The target is an acyl-ACP thioesterase from Candidatus Ornithobacterium hominis, possibly just one domain of it. Its binding site consists of an exposed strand and the helices and loops nearby.

Target sequence: MIYKTKIKVRWSDLDANQHLANSQFLNFTSAARMEALEFCGLPLHRLYELHRGPVILEEKINYYKEVMPGRTLIIHTEIDGFSSNGVLFSFKQNIYSEEGLHHAHATLFGCWLNMQERKMAKDLPEEMLESLKKILSKNVRELNFQDIKKLNPKPQNIHLEELL

Starting design, an 80-residue minibinder: GDSIKTFEKVYRFVLSDGSVAYDVLTITKRKINGEKTATVRRRLLIDLDQFPENVQEAIAHVARSTKEIDRDIDRFMSSN

A model of the two together, with the target as the first chain:
């Protein structure tokens, strides 16, 4: 499923050149993700009650076209990556004008923290897992811990016979 | 002509247990055949095999640094 959010660009969102500030695109994608979570039954207060908070390990955005003042943006949000226990996730988001012009493409990769144990969650409450499944992409890929390790490689000494 | 310009900055945090976490910002601006595009990438580098109790502290540091990162993004993107 692709969740869709409308956000109007306000004068306070503009940079000195009177375009949507590049940092504000990321605030808009964040708001759109929260709106998608609310839609599937996980508003912020429910996440707090379930003791789950997101850890963002990587966020990436590609900017294609500047956004002019007074425009309304349509933000598509989907979970395009998901581990079998739901602890690992990735979001894919696209930002369009009301006319369909592609302004930006964003991806976010992360995991859920257990807020009581103060470490990465081992699993999700069943309610949370079922809620998140409501907004999965049709082509969602399965994530595993190795996908996270690629972001933070560990040092590994080389065997001397391979050194030279 | 065509151009590629890159900015990278590392925000280093020493946590209360002495461990270190990094928030890494990379920005690439491109002008290819007259078309201007850009990529912003932000990564949190922590030890994922030892996901210790200090992860929550690292997240708090990342939240505090976000305003500085936003300013660095906007500053570099508006340059040139």
């Amino acid at each position: 499923m692709i969740y869709k959010t409308k956000i109007k660009v306000r004068w306070s969102d503009l940079d000195a050149n009177q375009h949507l500030a590049n940092s504000q695109f990321l605030n808009f994608t964040s708001a759109a993700r929260m709106e998608a979570l609310e839609f599937c039954g996980l508003p912020l207060h429910r996440l707090y009650e379930l003791h789950r908070g997101p850890v963002i390990l990587e966020e990436k955005i590609n900017y294609y076209k500047e956004v002019m003042p007074g425009r309304t943006l349509i933000i598509h949000t989907e979970i395009d990556g998901f581990s079998s226990n739901g602890v690992l996730f990735s979001f894919k988001q696209n930002i369009y004008s009301e006319e369909g012009l592609h302004h930006a493409h964003a991806t976010l990769f992360g995991c859920w923290l257990n807020m009581q144990e103060r470490k990465m969650a081992k699993d999700l409450p069943e309610e949370m897992l079922e809620s998140l499944k409501k907004i999965l992409s049709k082509n969602v890929r399965e994530l595993n811990f190795q996908d996270i390790k690629k972001l933070n490689p560990k040092p590994q000494n080389i065997h001397l016979e391979e050194l030279l | 002509g065509d151009s590629i310009k890159t900015f990278e900055k590392v925000y280093r945090f020493v946590l209360s247990d002495g461990s270190v976490a990094y928030d890494v910002l990379t920005i690439t601006k491109r002008k290819i055949n007259g078309e201007k595009t850009a990529t912003v990438r932000r990564r949190l580098l922590i030890d994922l095999d030892q996901f210790p109790e200090n992860v929550q502290e690292a997240i708090a540091h990342v939240a505090r640094s976000t305003k500085e990162i936003d300013r660095d993004i906007d500053r570099f993107m508006s340059s040139n």

The binder lays its third strand alongside target residues Leu57 to Tyr63. The following loop passes target Ile148 and Lys154, and the binder's helix runs from target Met120 to Asn22 and Ser23. All structures and binding effects here are computed, not measured, and may be mistaken. Mutations always refer to the binder, and each trial modifies the running best.

## Trial 1

Problem: Binder Glu53 grazes target Arg118, and binder Ile73 rests on target Asn22. Do E53S and I73V improve predicted binding?

Solution: No, they make it much worse. Ser53 has no steady contact, while Val73 touches target Asn22 and Tyr63. Binder Asp74 shifts its hydrogen bonds and approaches target Asp15, so charge repulsion may contribute.

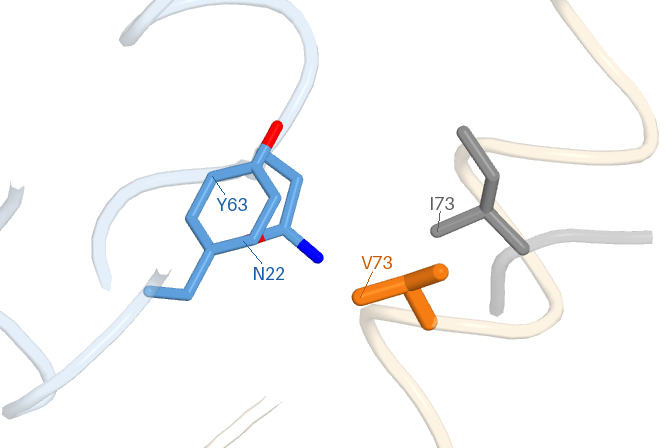
I73V near target Asn22 and Tyr63, with the old binder overlaid on the new pose (old side chain gray, new orange, target blue). These views use one predicted model apiece and draw its polar contacts as dashes; the text goes by what most predictions agree on, which may be fewer bonds.

## Trial 2

Problem: Binder Leu48 packs against target Ile148, and binder Pro52 brushes target Arg118. Judge L48A with P52D: does predicted binding drop?

Solution: No, it climbs, and both mutations carry forward. Ala48 meets target Phe145, Asp52 meets target Met120, and binder Asp47 gains a salt bridge to target Lys154. The smaller alanine may let the loop settle better, though neither mutation is tested alone.

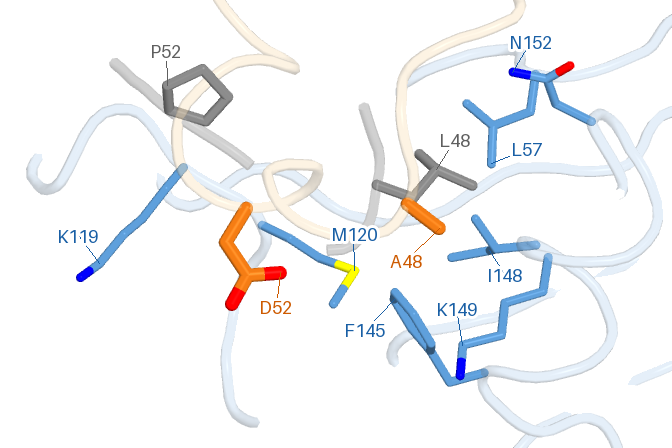
L48A and P52D near target Met120, Phe145 and Ile148.

## Trial 3

Problem: Binder Glu35 forms a salt bridge with target Lys65. Binder Arg41 forms one with target Glu58 and also touches target Lys60. What do E35K and R41K do to predicted affinity?

Solution: They lower it. Lys35 loses the bridge, while Lys41 keeps arginine's partners. Either the charge reversal or lysine's narrower tip could be responsible.

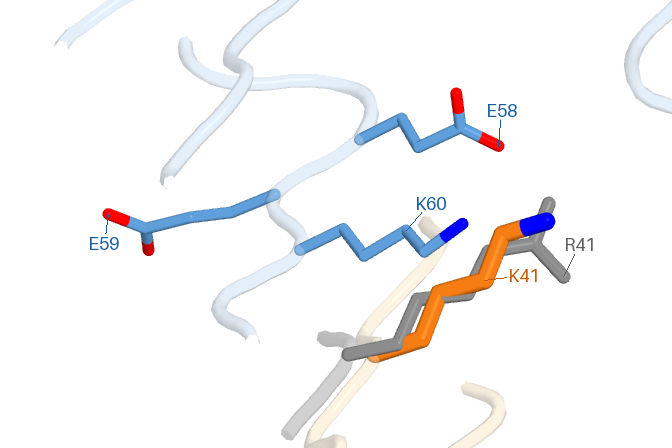
R41K beside target Glu58 and Lys60.

## Trial 4

Problem: Binder Ala38 pairs with target Tyr63, binder Thr39 touches target Lys60 and hydrogen-bonds to target Asn62, and binder Ile73 contacts target Asn22. If the running best acquires A38K, T39S and I73L, which way does predicted binding move?

Solution: Downward. Lys38 adds a salt bridge to target Glu66 and Leu73 reaches target Ser23, but Ser39 only packs against target Asn62. Threonine's branched side chain favors strands, so serine may loosen this one.

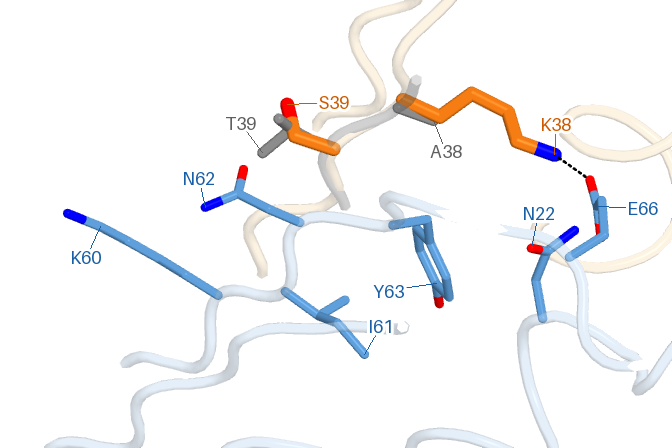
A38K and T39S near target Asn62, Tyr63 and Glu66.

## Trial 5

Problem: Binder Arg42 pairs backbones with target Glu59. Binder Leu45 contacts target Leu151 and Asn152, and binder Ile46 skims the latter. Do R42Y, L45F and I46V improve predicted binding?

Solution: No, they make it far worse. Tyr42 adds target Ile56, Phe45 trades target Leu151 for Pro153, and Val46 hydrogen-bonds to target Asn152. Binder Ala48 and Phe51 both leave target Phe145, suggesting that the added bulk displaces the loop.

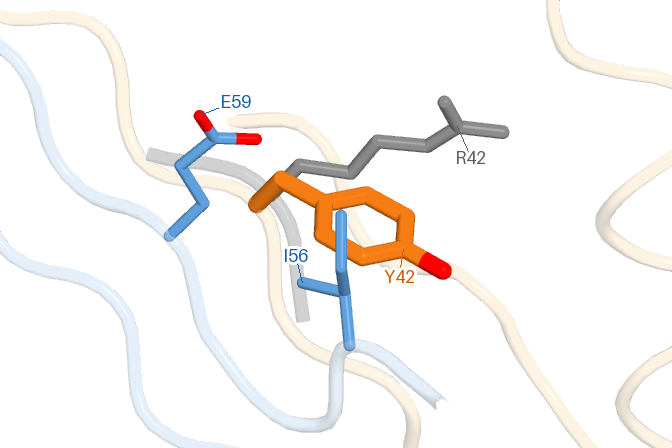
R42Y beside target Ile56 and Glu59.

## Trial 6

Problem: Binder Ala38, Arg43 and Asp70 touch target Tyr63, Glu58 and Ser23, respectively. With A38K, R43P and D70W, does predicted binding drop?

Solution: Yes, steeply, and the complex cannot be modelled reliably. Proline lacks a backbone hydrogen to donate and may break the strand, although the bulky tryptophan could also interfere.

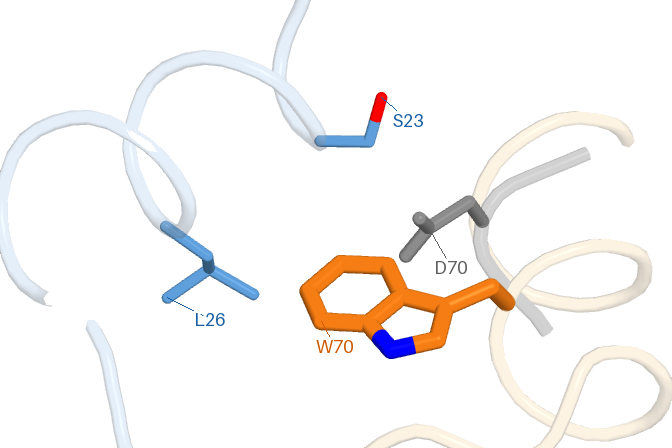
D70W near target Ser23 and Leu26, with the variant overlaid on the earlier pose.

## Trial 7

Problem: Binder Thr39 contacts target Lys60 and Asn62, and binder Arg42 pairs with target Glu59. Binder Phe51 nestles among target Leu57, Cys111, Met120, Phe145 and Ile148. What do T39I, R42K and F51N do to predicted affinity?

Solution: They lower it greatly, and the binder shifts. Ile39 keeps only target Lys60, Lys42 adds target Ile56, and Asn51 holds nothing steadily. A small polar amide probably cannot replace an aromatic ring in this greasy pocket.

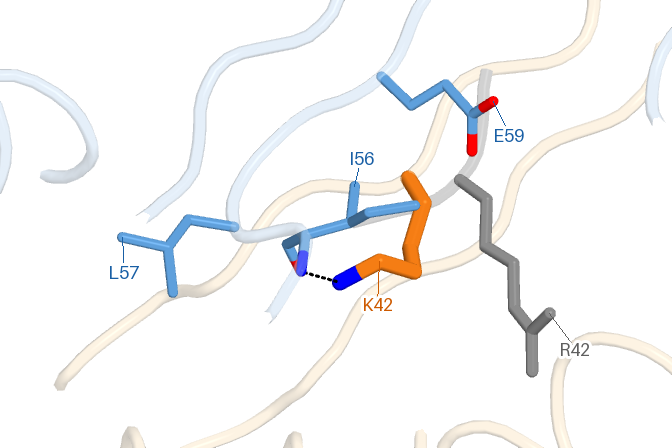
R42K near target Ile56, Leu57 and Glu59.

## Trial 8

Problem: Binder Ala48 sits against target Phe145, and binder Met77 against target Asn22. Where would A48D and M77F take predicted binding?

Solution: Far downward. Asp48 only grazes target Lys149, and Phe77 moves to target Tyr63 and Glu66. Binder Asp49 loses its bridge to target Lys154, and binder Asp74 its hydrogen bonds to target Ser23, so both regions may be unsettled.

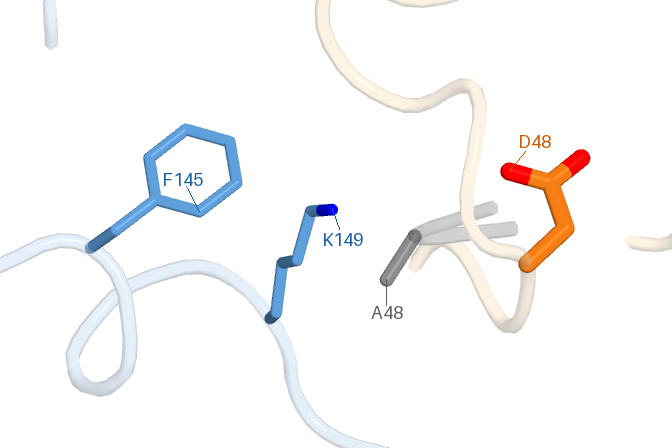
A48D near target Phe145 and Lys149.

## Trial 9

Problem: Binder Ala38 pairs with target Tyr63, while binder Arg41 contacts target Glu58 and Lys60. Do A38Q and R41K improve predicted binding?

Solution: No, they make it worse. Both positions keep their partners, so the contacts leave this unexplained. R41K also appears in trial 3, which casts suspicion on lysine without isolating it.

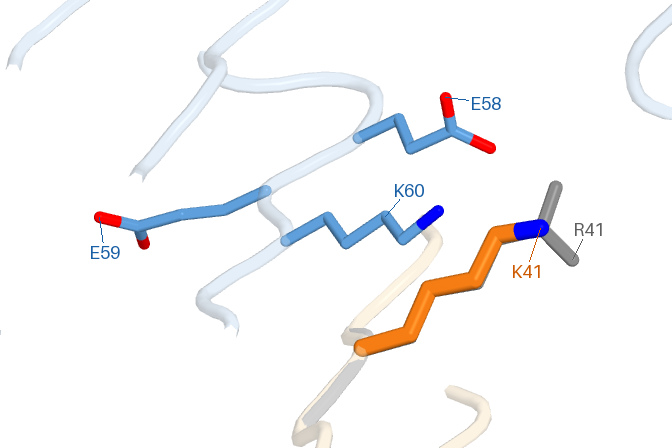
R41K beside target Glu58, Glu59 and Lys60.

## Trial 10

Problem: Binder Thr39 touches target Lys60 and hydrogen-bonds to target Asn62, and binder Leu45 meets target Leu151 and Asn152. Judge T39V with L45I: does predicted binding drop?

Solution: No, it holds steady, and the running best stays. Ile45 keeps only target Asn152. Val39 packs against both former partners without the hydrogen bond, suggesting that threonine's shape matters more than its hydroxyl.

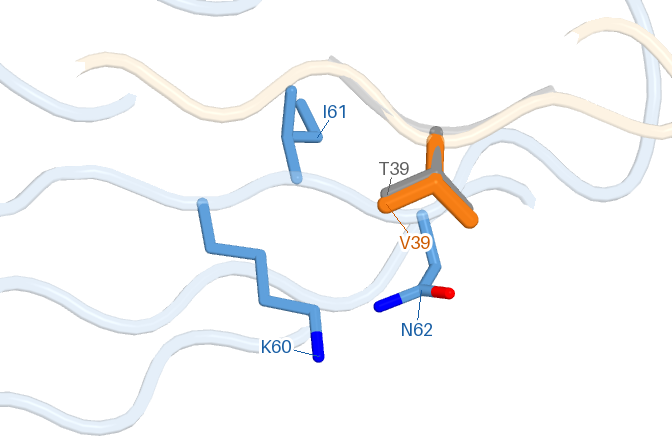
T39V beside target Lys60 and Asn62.

## Trial 11

Problem: Binder Gln56 lies against target Leu113 and Arg118, binder Ile59 meets target Val55, and binder Ser65 has no steady partner. What do Q56A, I59G and S65N do to predicted affinity?

Solution: They raise it, and all three carry forward. Ala56 keeps both partners, Gly59 barely reaches target Val55, and Asn65 remains unengaged. Smaller side chains might seat the helix more comfortably, but no new contact explains the gain.

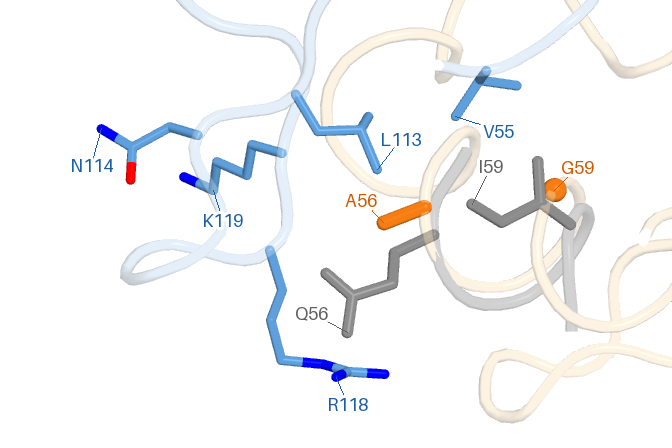
Q56A and I59G near target Val55, Leu113 and Arg118.

## Trial 12

Problem: Binder Arg41 bridges to target Glu58, binder Glu53 skims target Arg118 and Lys119, and binder Ala56 touches target Leu113 and Arg118. Which way would R41M, E53A and A56F move predicted binding?

Solution: Probably nowhere, so none is kept. Met41 packs against target Glu58 and Lys60 without a bridge, Ala53 stays peripheral, and Phe56 adds target Met115. The bridge may be dispensable, or the extra packing may offset its loss.

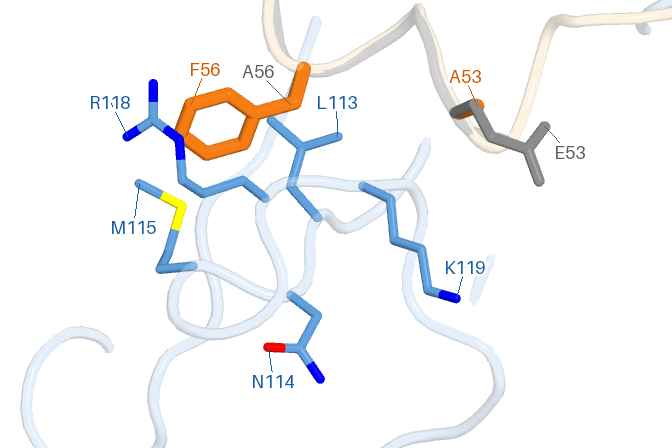
A56F and E53A near target Leu113, Met115 and Arg118.

## Trial 13

Problem: Binder Ile27 has no steady target contact, binder Ala48 touches target Phe145, and binder Ile73 touches target Asn22. Do I27V, A48D and I73L improve predicted binding?

Solution: No, they make it worse. Val27 stays unengaged, Asp48 adds target Lys149, and Leu73 gains a backbone hydrogen bond to target Asn22. As in trial 8, binder Asp49 loses its bridge and binder Asp74 nears target Asp15. A third consecutive aspartate may suit this loop poorly.

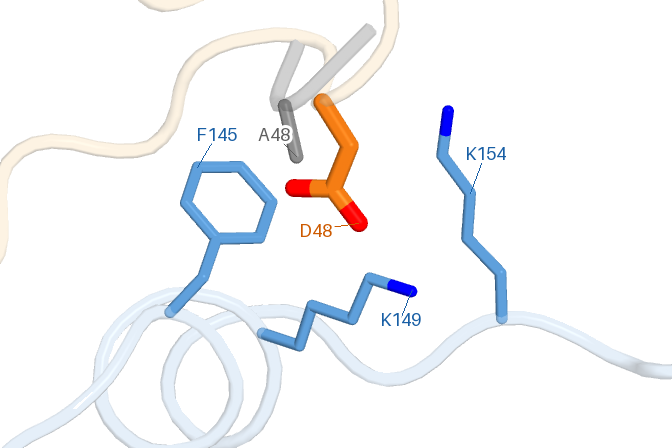
A48D near target Phe145, Lys149 and Lys154.

## Trial 14

Problem: Binder Ala38, Val40 and Asp52 make backbone hydrogen bonds with target Tyr63, Ile61 and Met120, respectively. With A38S, V40L and D52E, does predicted binding drop?

Solution: No, it stays level, and the running best stands. Leu40 adds packing on target Leu26 and Ile61, and Glu52 on target Met120. All three backbone links survive, plausibly because they depend little on these side chains.

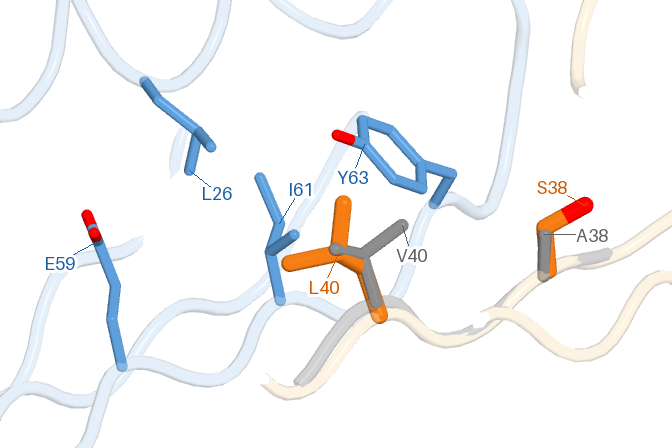
V40L and A38S near target Leu26, Ile61 and Tyr63.

## Trial 15

Problem: Binder Arg42 pairs with target Glu59, binder Val55 packs against target Val55 and Met120, and binder Ile73 meets target Asn22. What do R42K, V55F and I73Y do to predicted affinity?

Solution: They lower it sharply. Lys42 keeps its pairing, Phe55 adds target Cys111 and Leu113, and Tyr73 hydrogen-bonds to target Tyr63. Yet binder Asp74 loses its bonds to the backbone of target Asn22 and Ser23, so the rings may push the helix out of place.

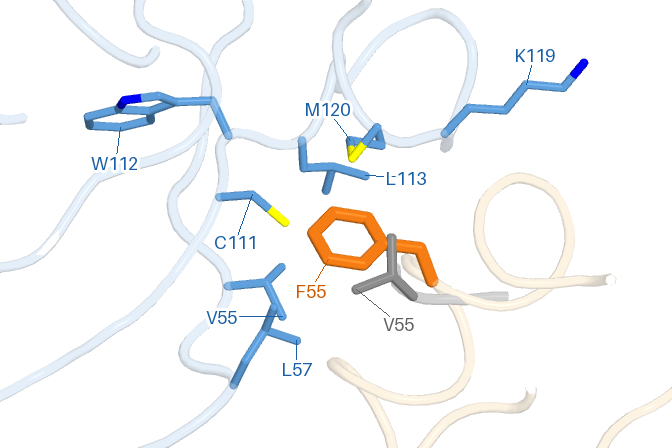
V55F among target Val55, Cys111, Leu113 and Met120.

## Trial 16

Problem: Binder Glu35 and Asp47 form salt bridges with target Lys65 and Lys154, respectively. If the running best acquires E35D and D47E, where does predicted binding go?

Solution: It stays flat, and neither is kept. Asp35 loses its bridge, and Glu47 keeps its own while binder Asp49 lets go of target Lys154. One acid may suffice for that lysine.

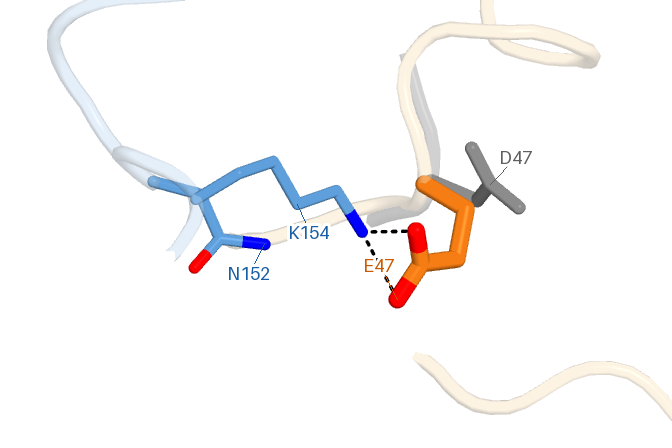
D47E near target Asn152 and Lys154.

## Trial 17

Problem: Binder Glu35 bridges to target Lys65, and binder Arg43 leans on target Glu58. Do E35R and R43Q improve predicted binding?

Solution: No, they are roughly neutral and are set aside. Gln43 hydrogen-bonds to target Glu58, while Arg35 puts positive charge near target Lys65. Together with trial 16, this suggests the bridge at position 35 matters little.

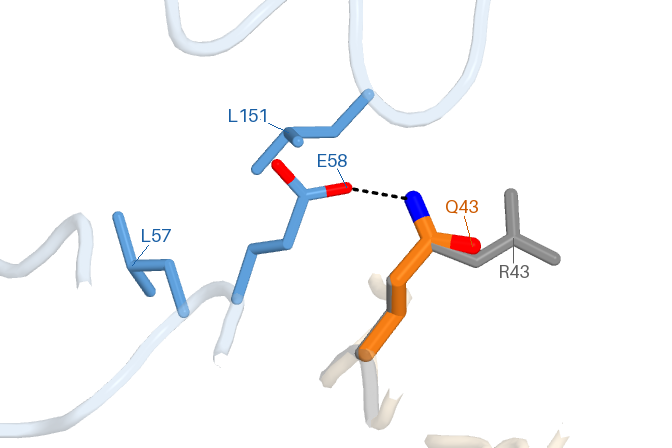
R43Q near target Leu57, Glu58 and Leu151.

## Trial 18

Problem: Binder Asp52 makes a backbone bond with target Met120, and binder Asp70 touches target Ser23. Judge D52P with D70N: does predicted binding drop?

Solution: No, it holds steady, leaving the running best unchanged. Both contacts persist, and Pro52 also packs against target Met120. Since restoring proline appears harmless, L48A may account for the gain in trial 2.

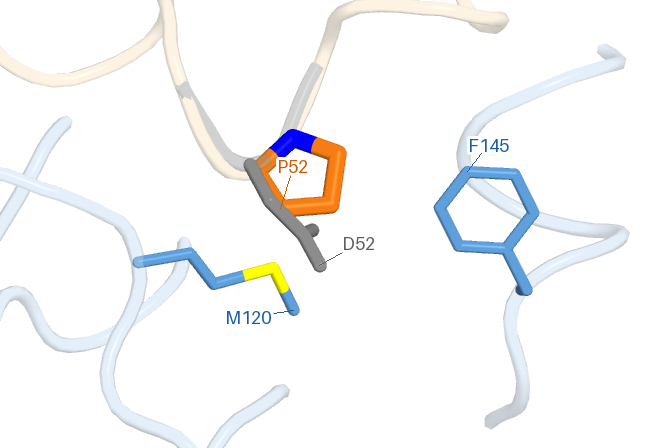
D52P near target Met120 and Phe145.

## What the target wants

The best design comes from trial 11 and carries L48A, P52D, Q56A, I59G and S65N. It is predicted to bind far better than the start, with a confidently modelled interface.

Final sequence: GDSIKTFEKVYRFVLSDGSVAYDVLTITKRKINGEKTATVRRRLLIDADQFDENVAEAGAHVARNTKEIDRDIDRFMSSN

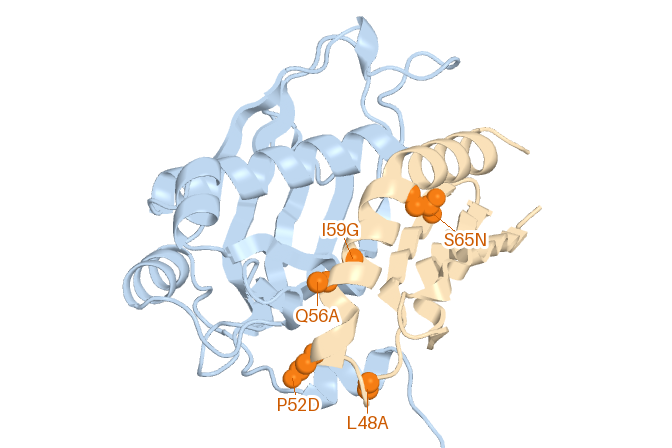
The final complex, with the target pale blue, the binder pale orange and the changed side chains as orange spheres.

The predictions favor an unbroken strand, with binder positions 38, 40, 42 and 44 pairing backbones with target Tyr63, Ile61, Glu59 and Leu57. Threonine or valine suits position 39. Variants with Lys41, Pro43 or a replacement for Arg42 all fare worse, though always alongside other mutations.

Beyond the strand, the predictions favor alanine at binder position 48, an acid facing target Lys154, and Phe51 in the hydrophobic pocket around target Met120 and Phe145. The helix does best with Val55, Ala56 and Gly59, although position 56 seems to tolerate a ring. Binder Ile73 and Asp74 appear worth keeping against target Asn22 and Ser23. Aspartate at 48 and aromatic rings at 55, 70, 73 or 77 occur only in variants predicted to bind more weakly, so extra contacts seem a poor trade when they disturb existing ones.